The target is the transcriptional regulator MraZ from an Alphaproteobacteria bacterium, and the binder is a 69-residue miniprotein.

Target sequence: MRVSGQYDAKLDAKGRVIVPAAHRRAIPQDAEMRLLAAPVFDDRKAIFFCEENYLQNWAKDIHEKLKDARTAGGTPVDSGKIVSLFVGSSREAQIDGQGRLLLPQDFRQACGIKNEARFIGTVGIIEIWKPDAHDEWARNVAAELDENTKARIRFGGFLQSESGS

Starting binder sequence: SEEEKRLFVKYIQLMLEAAETNLRIMELMNERSERGEGKSEEEKRLRRKLEELFKQMRETLREMARAAQ

The predicted pose of the binder on its target:
């Protein structure tokens, strides 16, 4: 989690926002970038901006974990449904020649983003928040510091290899 | 453990149901925005369902943490 990479910016009338220069430089040349509204699968009210292969790798990791769980008597979960709901609901996104990113209206509305957005750089993902919603979320996370294991299966929260410890 | 694996499946099932619920909410928001209308009763019901699903997801994570001890 990278709190030091936090930047606030204003949206124009079309819903475009300048992506911080530091975050733009971290994006590989010709990367296929996507937007995903986190409220689809998480209680964070943020838009995630990431490479398409990040989404695919996360879906693959969930699929592998579901395979491991099938012998525990669990009901089968169709991994194709995961791909359909999460990867298929994402949107292609490009930063334009002026460094602007269009935030789709339905994503903005799902996350409560209106005239201002906060960019948070993390490992593999740029999170885009309404500033006061991010403040509220950060206070709640601080109140639940003993819940460290929850992040392992959340999108954007996968922090460690599993391997035996 | 077998309990951790069962709870993981439950968490993913809840997450998928939350995703389907939220996608329907987004469809309803888009439709009413085009018409300039307020929230429908269906949208309000789905938002309450989504909050309940997130509560269940948090509890399931808590149970997994306890089972991992």
């Amino acid at each position: 989690m990278r709190v030091s990479g936090q930047y606030d910016a204003k949206l124009d009338a079309k819903g475009r926002v300048i992506v911080p220069a530091a975050h733009r430089r971290a994006i590989p040349q010709d990367a296929e970038m996507r937007l995903l509204a986190a409220p689809v699968f998480d209680d964070r009210k943020a838009i995630f901006f990431c490479e398409e292969n990040y989404l695919q790798n996360w879906a693959k990791d969930i699929h592998e974990k579901l395979k491991d769980a099938r012998t525990a008597g669990g009901t089968p979960v169709d991994s194709g449904k995961i791909v359909s709901l999460f990867v298929g609901s994402s949107r292609e996104a490009q930063i334009d020649g002026q460094g602007r990113l269009l935030l789709p209206q339905d994503f903005r509305q799902a996350c409560g983003i209106k005239n201002e957005a906060r960019f948070i750089g993390t490992v593999g993902i740029i999170e885009i928040w309404k500033p006061d919603a991010h403040d509220e979320w950060a206070r709640n996370v601080a109140a639940e510091l003993d819940e460290n294991t929850k992040a392992r299966i959340r999108f954007g929260g996968f922090l460690q290899s599993e391997s035996g410890s | 453990s077998e309990e951790e694996k069962r709870l993981f499946v439950k968490y993913i099932q809840l997450m998928l149901e939350a995703a389907e619920t939220n996608l329907r909410i987004m469809e309803l928001m888009n439709e009413r925005s085009e018409r300039g209308e307020g929230k429908s009763e269906e949208e309000k019901r789905l938002r309450r369902k989504l909050e309940e699903l997130f509560k269940q997801m948090r509890e399931t994570l808590r149970e997994m943490a306890r089972a991992a001890q």

No laboratory measurement stands behind what follows: structures and outcomes alike were computed, each effect being judged by a structure prediction model's own score for the interface.

The first design carried K5M, V9Y and Y11Q, all in the binder's first helix. The reference was the starting sequence, whose placement on MraZ the model could not settle, so what Lys5, Val9 and Tyr11 touched cannot be read. The substitutions removed a positive charge, enlarged a small nonpolar residue and replaced an aromatic ring with a polar amide. The result was a poorer predicted binder, and the starting sequence remained the reference. The new pose was equally uncertain, so contacts explain nothing here; losing the ring at position 11 is one possible cause among three.

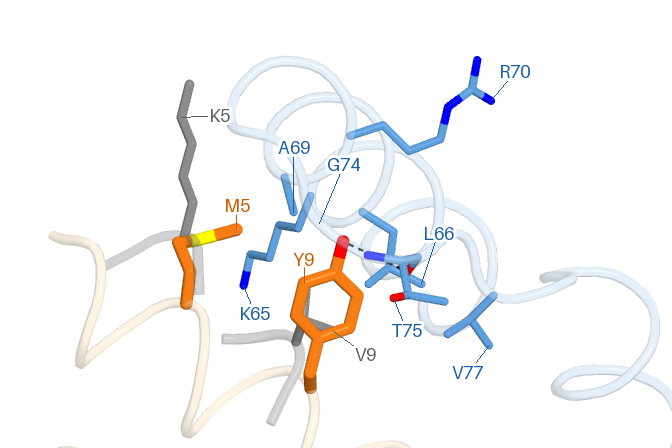
Binder substitutions V9Y and K5M, with the old side chains in gray, the new ones in orange and target residues Lys65, Leu66, Ala69, Arg70, Gly74, Thr75 and Val77 in blue. Each close-up shows one of several predicted models, with close polar atoms joined by dashes; the discussion ignores those that don't recur across predictions.

The second design combined K5Q, A19D and R32Q, again all in helix 1 and again starting from residues whose contacts were unreadable. Two positive charges became neutral amides, and a small alanine became a negatively charged aspartate. This too was a poorer predicted binder than the reference, which stayed unchanged. No trustworthy contacts emerged for the new residues. All three substitutions push the binder's charge in the negative direction, which may have hurt, but the design cannot show which of them mattered.

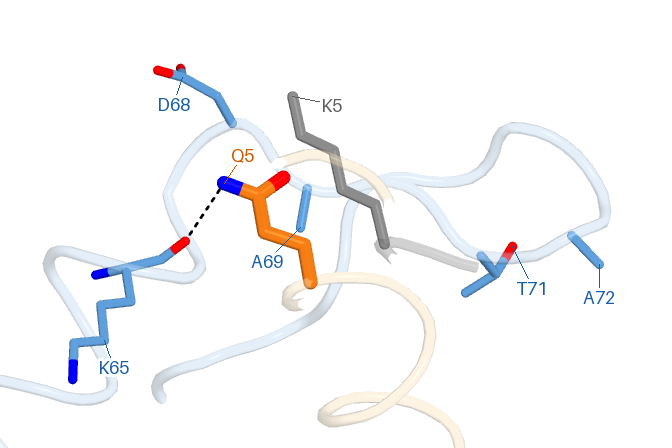
Binder substitution K5Q beside target residues Lys65, Asp68, Ala69, Thr71 and Ala72.

Next came E2K, V9Q and A19Y. The reference residues Glu2, Val9 and Ala19 still had no dependable contacts. Here a negative charge was reversed, a nonpolar side chain became polar, and the smallest of the three residues became a large aromatic one. Measured against the same starting sequence, the design was a poorer predicted binder, and none of its substitutions was kept. The pose remained unsettled. The jump in size at position 19 could have caused crowding, though the contacts neither support nor exclude that.

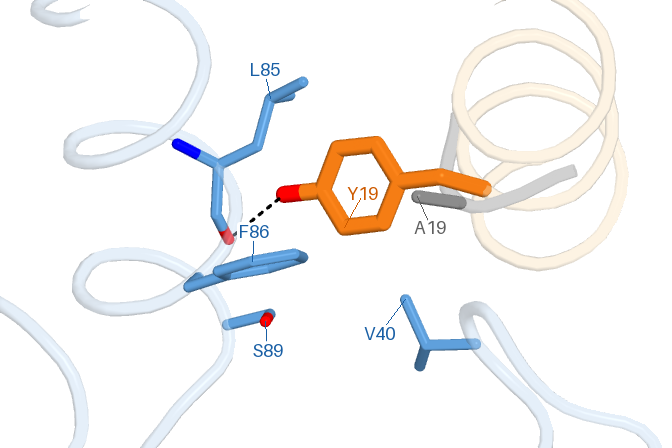
Binder substitution A19Y beside target residues Val40, Leu85, Phe86 and Ser89.

A further design changed I12K, L16Y and N22Q along the same helix. Nothing firm could be said of what Ile12, Leu16 or Asn22 touched in the reference. Two of the substitutions gave nonpolar positions polar character, one as a full positive charge and one as a ring bearing a hydroxyl, while the third merely lengthened an amide. The starting sequence held its place, since this was a poorer predicted binder. With no reliable contacts before or after, the likeliest suspicion is the charge introduced at position 12, but it was not tested alone.

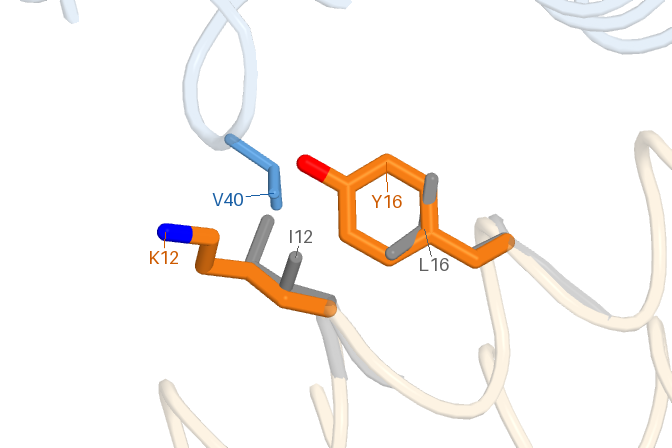
Binder substitutions L16Y and I12K beside target residue Val40, with the old binder laid onto the new pose.

One design made a single substitution, Q13E, which keeps nearly the same side-chain length while exchanging a neutral amide for a negative charge. What Gln13 touched in the reference was unknown. The outcome was about level: neither a better nor a poorer predicted binder, so glutamine was retained. In the new model Glu13 rested against the target's Val77, in a loop. The similar length of the two side chains may be why the exchange cost so little.

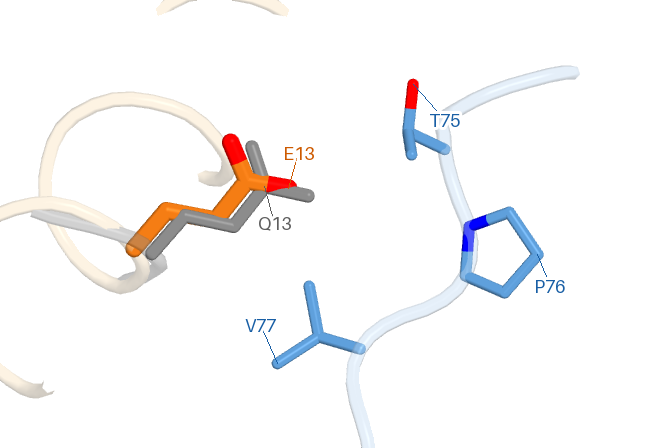
Binder substitution Q13E beside target residues Thr75, Pro76 and Val77.

The following design joined Y11M and M29Y in helix 1 with R62N in helix 2. The reference gave no readable contacts for Tyr11, Met29 or Arg62. An aromatic ring was lost at one position and gained at another, and a long, positively charged side chain gave way to a short neutral one. Compared with the starting sequence, this was a poorer predicted binder, and nothing was carried forward. The contacts stayed unreadable. Position 11 had again lost its ring, as it did with glutamine, which is a plausible but unproven cause.

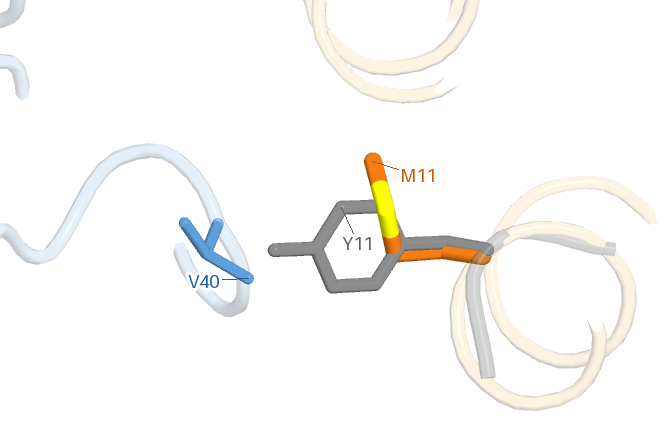
Binder substitution Y11M beside target residue Val40, with the old binder laid onto the new pose.

Attention then moved to helix 2 with F54R alone, replacing a bulky nonpolar ring with a long, positively charged side chain. The reference still offered no dependable view of what Phe54 met. The design was a better predicted binder, so it became the new reference, with Arg54 carried forward. In its model, Arg54 lay against the target's Asp43, in a loop. Attraction between opposite charges is the probable reason, and as the only substitution, F54R can be given the credit.

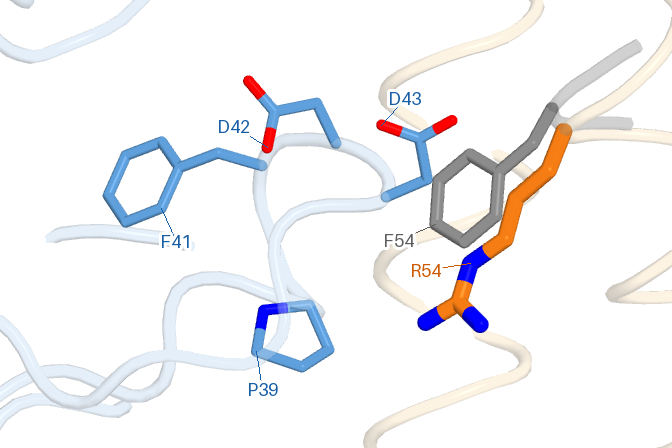
Binder substitution F54R beside target residues Pro39, Phe41, Asp42 and Asp43.

With the new reference, contacts could be read. Lys5, near the start of helix 1, formed a salt bridge with the target's Asp68 and lay against Ala69, both on one target helix. K5T replaced it with a short, uncharged residue. The design was a poorer predicted binder, and lysine stayed. The model no longer placed the binder dependably, so no contacts can be assigned to Thr5. Threonine cannot form the salt bridge, which probably accounts for the loss.

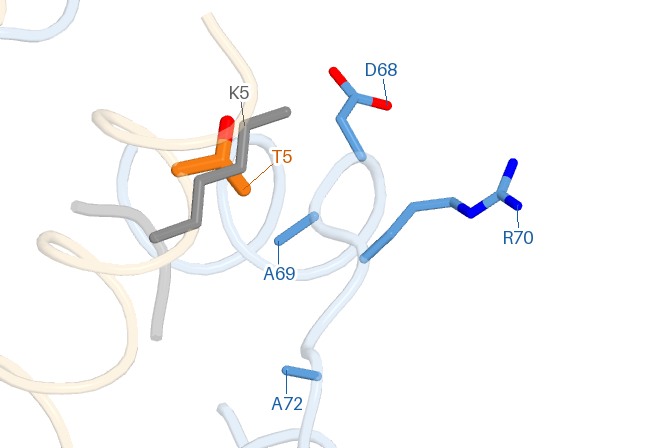
Binder substitution K5T beside target residues Asp68, Ala69, Arg70 and Ala72.

Another design altered three nonpolar contacts at once: L16F, M26W and L61M. In the reference, Leu16 sat against the target's Ile82, Met26 against Ala37, Phe107 and Ala110, and Leu61, in helix 2, against Lys150 and Ile153. The new side chains were still nonpolar but differed in size and shape. This was a far poorer predicted binder, and the reference was unchanged. The placement became unreliable and none of the earlier contacts could be confirmed. Tryptophan is much bulkier than methionine and may not have fitted at position 26, but the effects of the three cannot be separated.

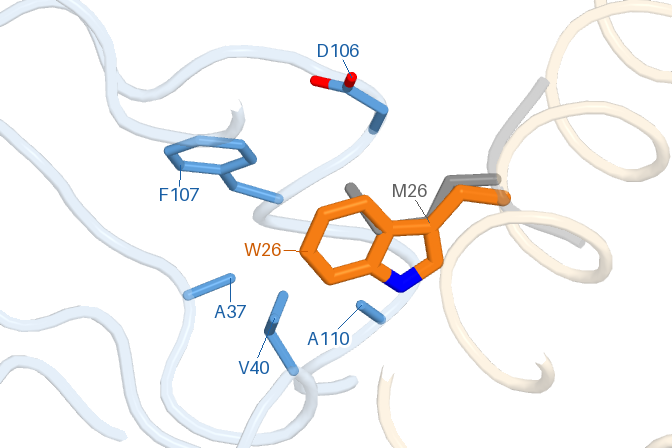
Binder substitution M26W beside target residues Ala37, Val40, Asp106, Phe107 and Ala110.

The next design brought together N22A, M29L and S33T, all in helix 1. Asn22 had been leaning on the target's Pro39 and Met29 on Gln109, while Ser33 had only slight contact with Gln105 and Gln109. The design was a far better predicted binder, and all three substitutions entered the reference. Ala22 now only grazed Pro39 and Val40, Leu29 kept its contact with Gln109, and Thr33 settled more firmly on that same residue. Elsewhere, the binder's Leu16 and Ala19 gained contact with the target's Leu85, while Phe8 and Tyr11 gave up Ile153 and Leu61 gave up Lys150. Threonine's extra methyl group may explain its fuller contact, but no single substitution can claim the gain.

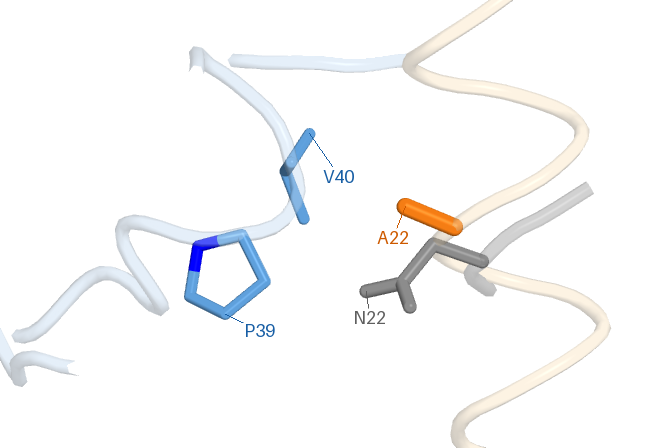
Binder substitution N22A beside target residues Pro39 and Val40.

R62H was then tried alone in helix 2. Arg62 made no lasting contact with the target, and histidine is smaller and carries less positive charge. The design was about equal to the reference as a predicted binder, so arginine was kept. His62 also found no lasting partner, although the binder's Met64 gained contact with the target's Ile153. A side chain that meets little of the target probably has little to lose when changed.

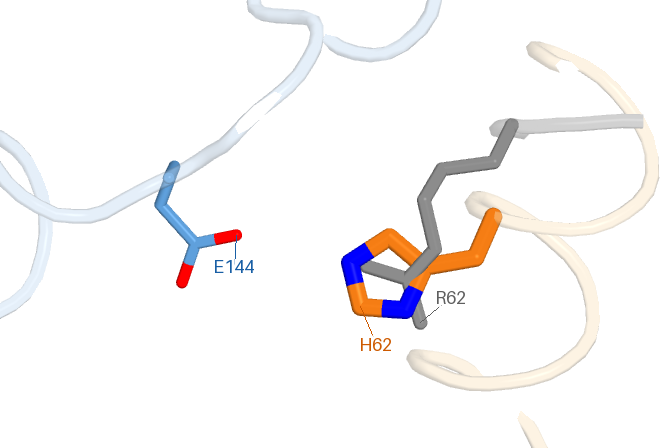
Binder substitution R62H beside target residue Glu144.

E2W, R6V and R54D came next. In the reference, Glu2 had no lasting contact and Arg6 only brushed the target's Ala72. Arg54 was more engaged: its side chain hydrogen-bonded to the backbone of Pro39 and Asp42 and lay against Asp42 and Asp43. The design was a far poorer predicted binder, and the reference kept all three original residues. No dependable contacts remained. Aspartate at position 54 would put a negative charge near two others, a likely source of repulsion, though the substitutions at positions 2 and 6 may also have contributed.

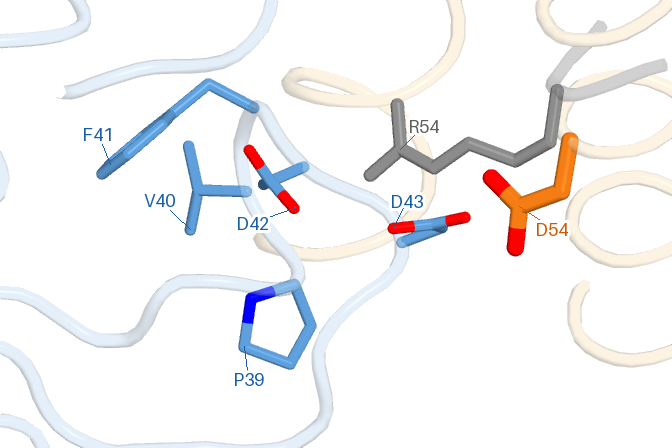
Binder substitution R54D beside target residues Pro39, Val40, Phe41, Asp42 and Asp43.

V9F, Q13D and L16I were combined in helix 1. Val9 had light contact with the target's Leu66, Ala69, Thr75 and Val77; Gln13 lay on Val77; Leu16 lay on Lys81, Ile82 and Leu85. This proved a far poorer predicted binder than the reference, which stood. Phe9 actually made fuller contact, with Ala69, Thr75, Pro76 and Val77, and Ile16 kept all three of leucine's partners. Asp13, however, lost its hold on Val77. Ile12 gained Ile82, while Ala19 lost Leu85. Aspartate is shorter than glutamine or glutamate, which may be why it missed Val77, but that lost contact alone need not account for so large a drop.

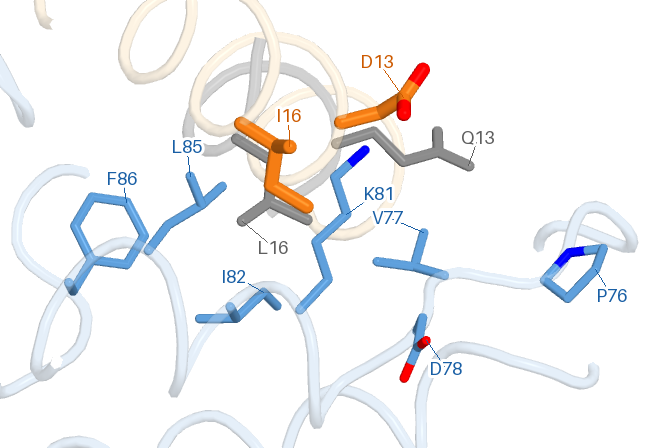
Binder substitutions L16I and Q13D beside target residues Val77, Asp78, Lys81, Ile82, Leu85 and Phe86.

A single substitution in helix 2, M57K, exchanged a flexible nonpolar side chain for a positively charged one. Met57 had only grazed the target's Phe41. The design was a poorer predicted binder, and methionine stayed for the time being in the reference. Yet Lys57 gained a side-chain hydrogen bond to the backbone of Phe41, while Ala19 lost its contact with Phe86. The new bond would suggest improvement, so the contacts do not clearly explain the result.

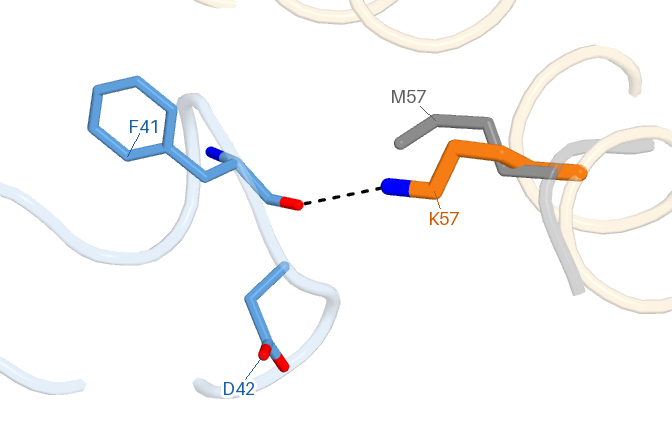
Binder substitution M57K beside target residues Phe41 and Asp42.

M57K returned in a design that also carried N30A and L61Y. In the reference, Asn30 lay against the target's Asp106, Met57 grazed Phe41, and Leu61 had no lasting contact. Together they gave a better predicted binder, and all three were carried forward. Ala30 touched Asp106 and Gln109 only lightly, and Lys57 again hydrogen-bonded to the backbone of Phe41. Tyr61 hydrogen-bonded through its side chain to the backbone of Thr149 and Lys150 and lay against both, as well as Ile153. Because M57K alone had done worse, the gain probably depends on its companions, perhaps on tyrosine's pairing of a ring with a polar hydroxyl; N30A was not isolated either.

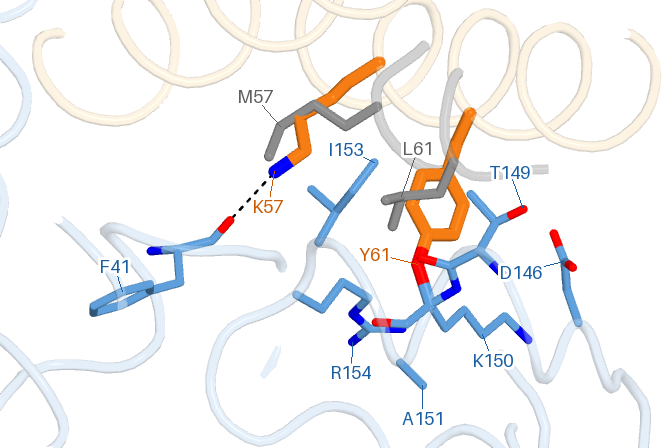
Binder substitutions L61Y and M57K beside target residues Phe41, Asp146, Thr149, Lys150, Ala151, Ile153 and Arg154.

From this reference, a design took L16F, A30V and R62H. Leu16 lay on Lys81, Ile82 and Leu85, Ala30 had light contact with Asp106 and Gln109, and Arg62 just reached Glu144. It was a far poorer predicted binder, so none of the three was adopted. Phe16 touched the same residues as leucine, Val30 rested on Asp106, and His62 lost its slight contact. Nearby, the binder's Glu20 lost both its salt bridge with Lys81 and its contact with Leu85, and Tyr61 let go of Ile153. Phenylalanine's greater bulk may have disturbed its surroundings, but valine at position 30 could also be involved.

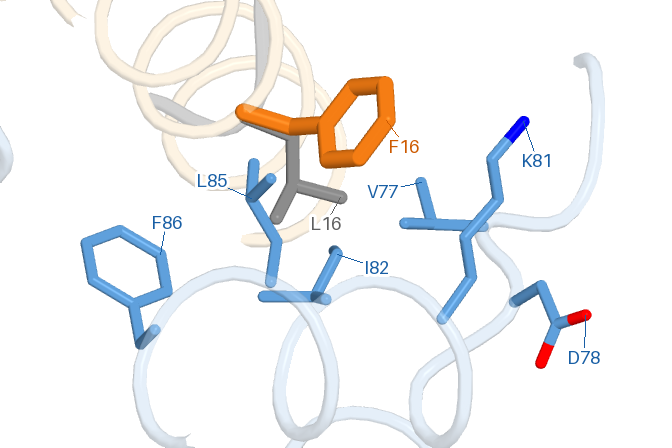
Binder substitution L16F beside target residues Val77, Asp78, Lys81, Ile82, Leu85 and Phe86.

F8W, E20K and Y61H were also made together. Phe8 lay on the target's Lys65 and Leu66; Glu20 formed a salt bridge with Lys81 and touched Leu85; Tyr61 held the backbone of Thr149 and Lys150 and lay on Ile153. The design was a far poorer predicted binder, and the reference was left intact. Trp8 kept Lys65 but exchanged Leu66 for Phe158, Lys20 retained only Leu85, and His61 just grazed Ile153. Leu16 also lost Lys81 and Leu85. Placing lysine opposite the target's Lys81 probably replaced attraction with repulsion, though the weakened contacts at position 61 may matter as much.

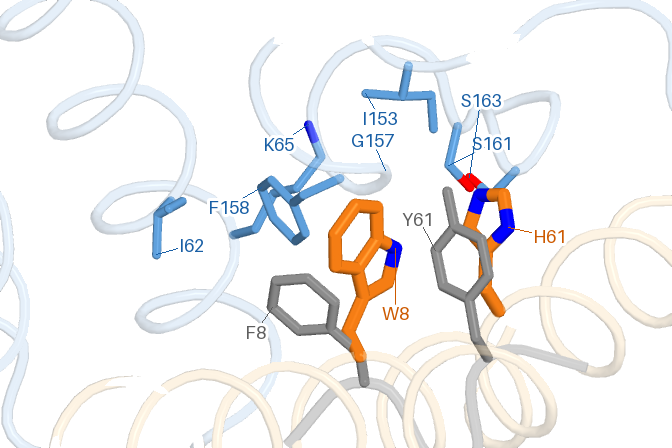
Binder substitutions Y61H and F8W beside target residues Ile62, Lys65, Ile153, Gly157, Phe158, Ser161 and Ser163.

The best design overall was therefore the one that introduced N30A, M57K and L61Y while keeping F54R, N22A, M29L and S33T. It is a far better predicted binder than the starting sequence, and its modelled placement is confident.

Final binder sequence: SEEEKRLFVKYIQLMLEAAETALRIMELLAERTERGEGKSEEEKRLRRKLEELRKQKRETYREMARAAQ

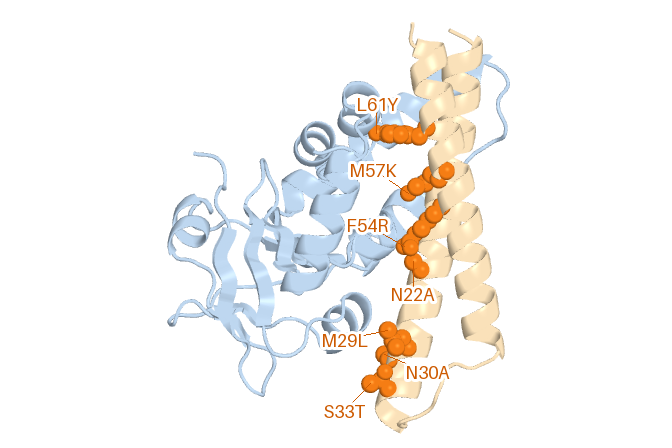
The whole final complex, with the target in pale blue, the binder in pale orange and the side chains that differ from the start shown as orange spheres.

What the predictions favor for this target is a nonpolar first helix with charges at a few chosen points, supported by polar contacts from the second helix. Leu16 is central, resting on Lys81, Ile82 and Leu85; tyrosine, phenylalanine and isoleucine there all appeared in poorer combinations, even when contacts survived. Around it, Phe8, Ile12, Met15, Leu23 and Met26 supply further nonpolar contact. Ala19 suggests a place for a small side chain, since aspartate and tyrosine both came in poorer designs, though never alone.

Charge should complement the target. Arginine at position 54 suits the loop with Asp42 and Asp43, with the clearest support coming from F54R alone. Glu20 suits Lys81, and reversing its charge is best avoided, although that was tested only in company. Lysine at position 5 is favored over threonine; its salt bridge with Asp68 is not among the final contacts, where it lies on Ala69 and Ala72. At position 13, glutamine and glutamate are predicted to serve about equally, while the shorter aspartate looks risky.

In helix 2, position 61 appears to want a side chain that can both lie on Ile153 and hydrogen-bond to the backbone near Thr149 and Lys150, as tyrosine does. Lys57 is a caution: its hydrogen bond did not help alone, and it was kept only as part of a successful group. Ala22, Leu29, Thr33 and Ala30 also belong to successful groups, so their separate value remains open. Position 62 seems tolerant, since histidine alone changed little. More broadly, an added contact is not proof of a better interface, and a substitution is best judged both alone and with its neighbors.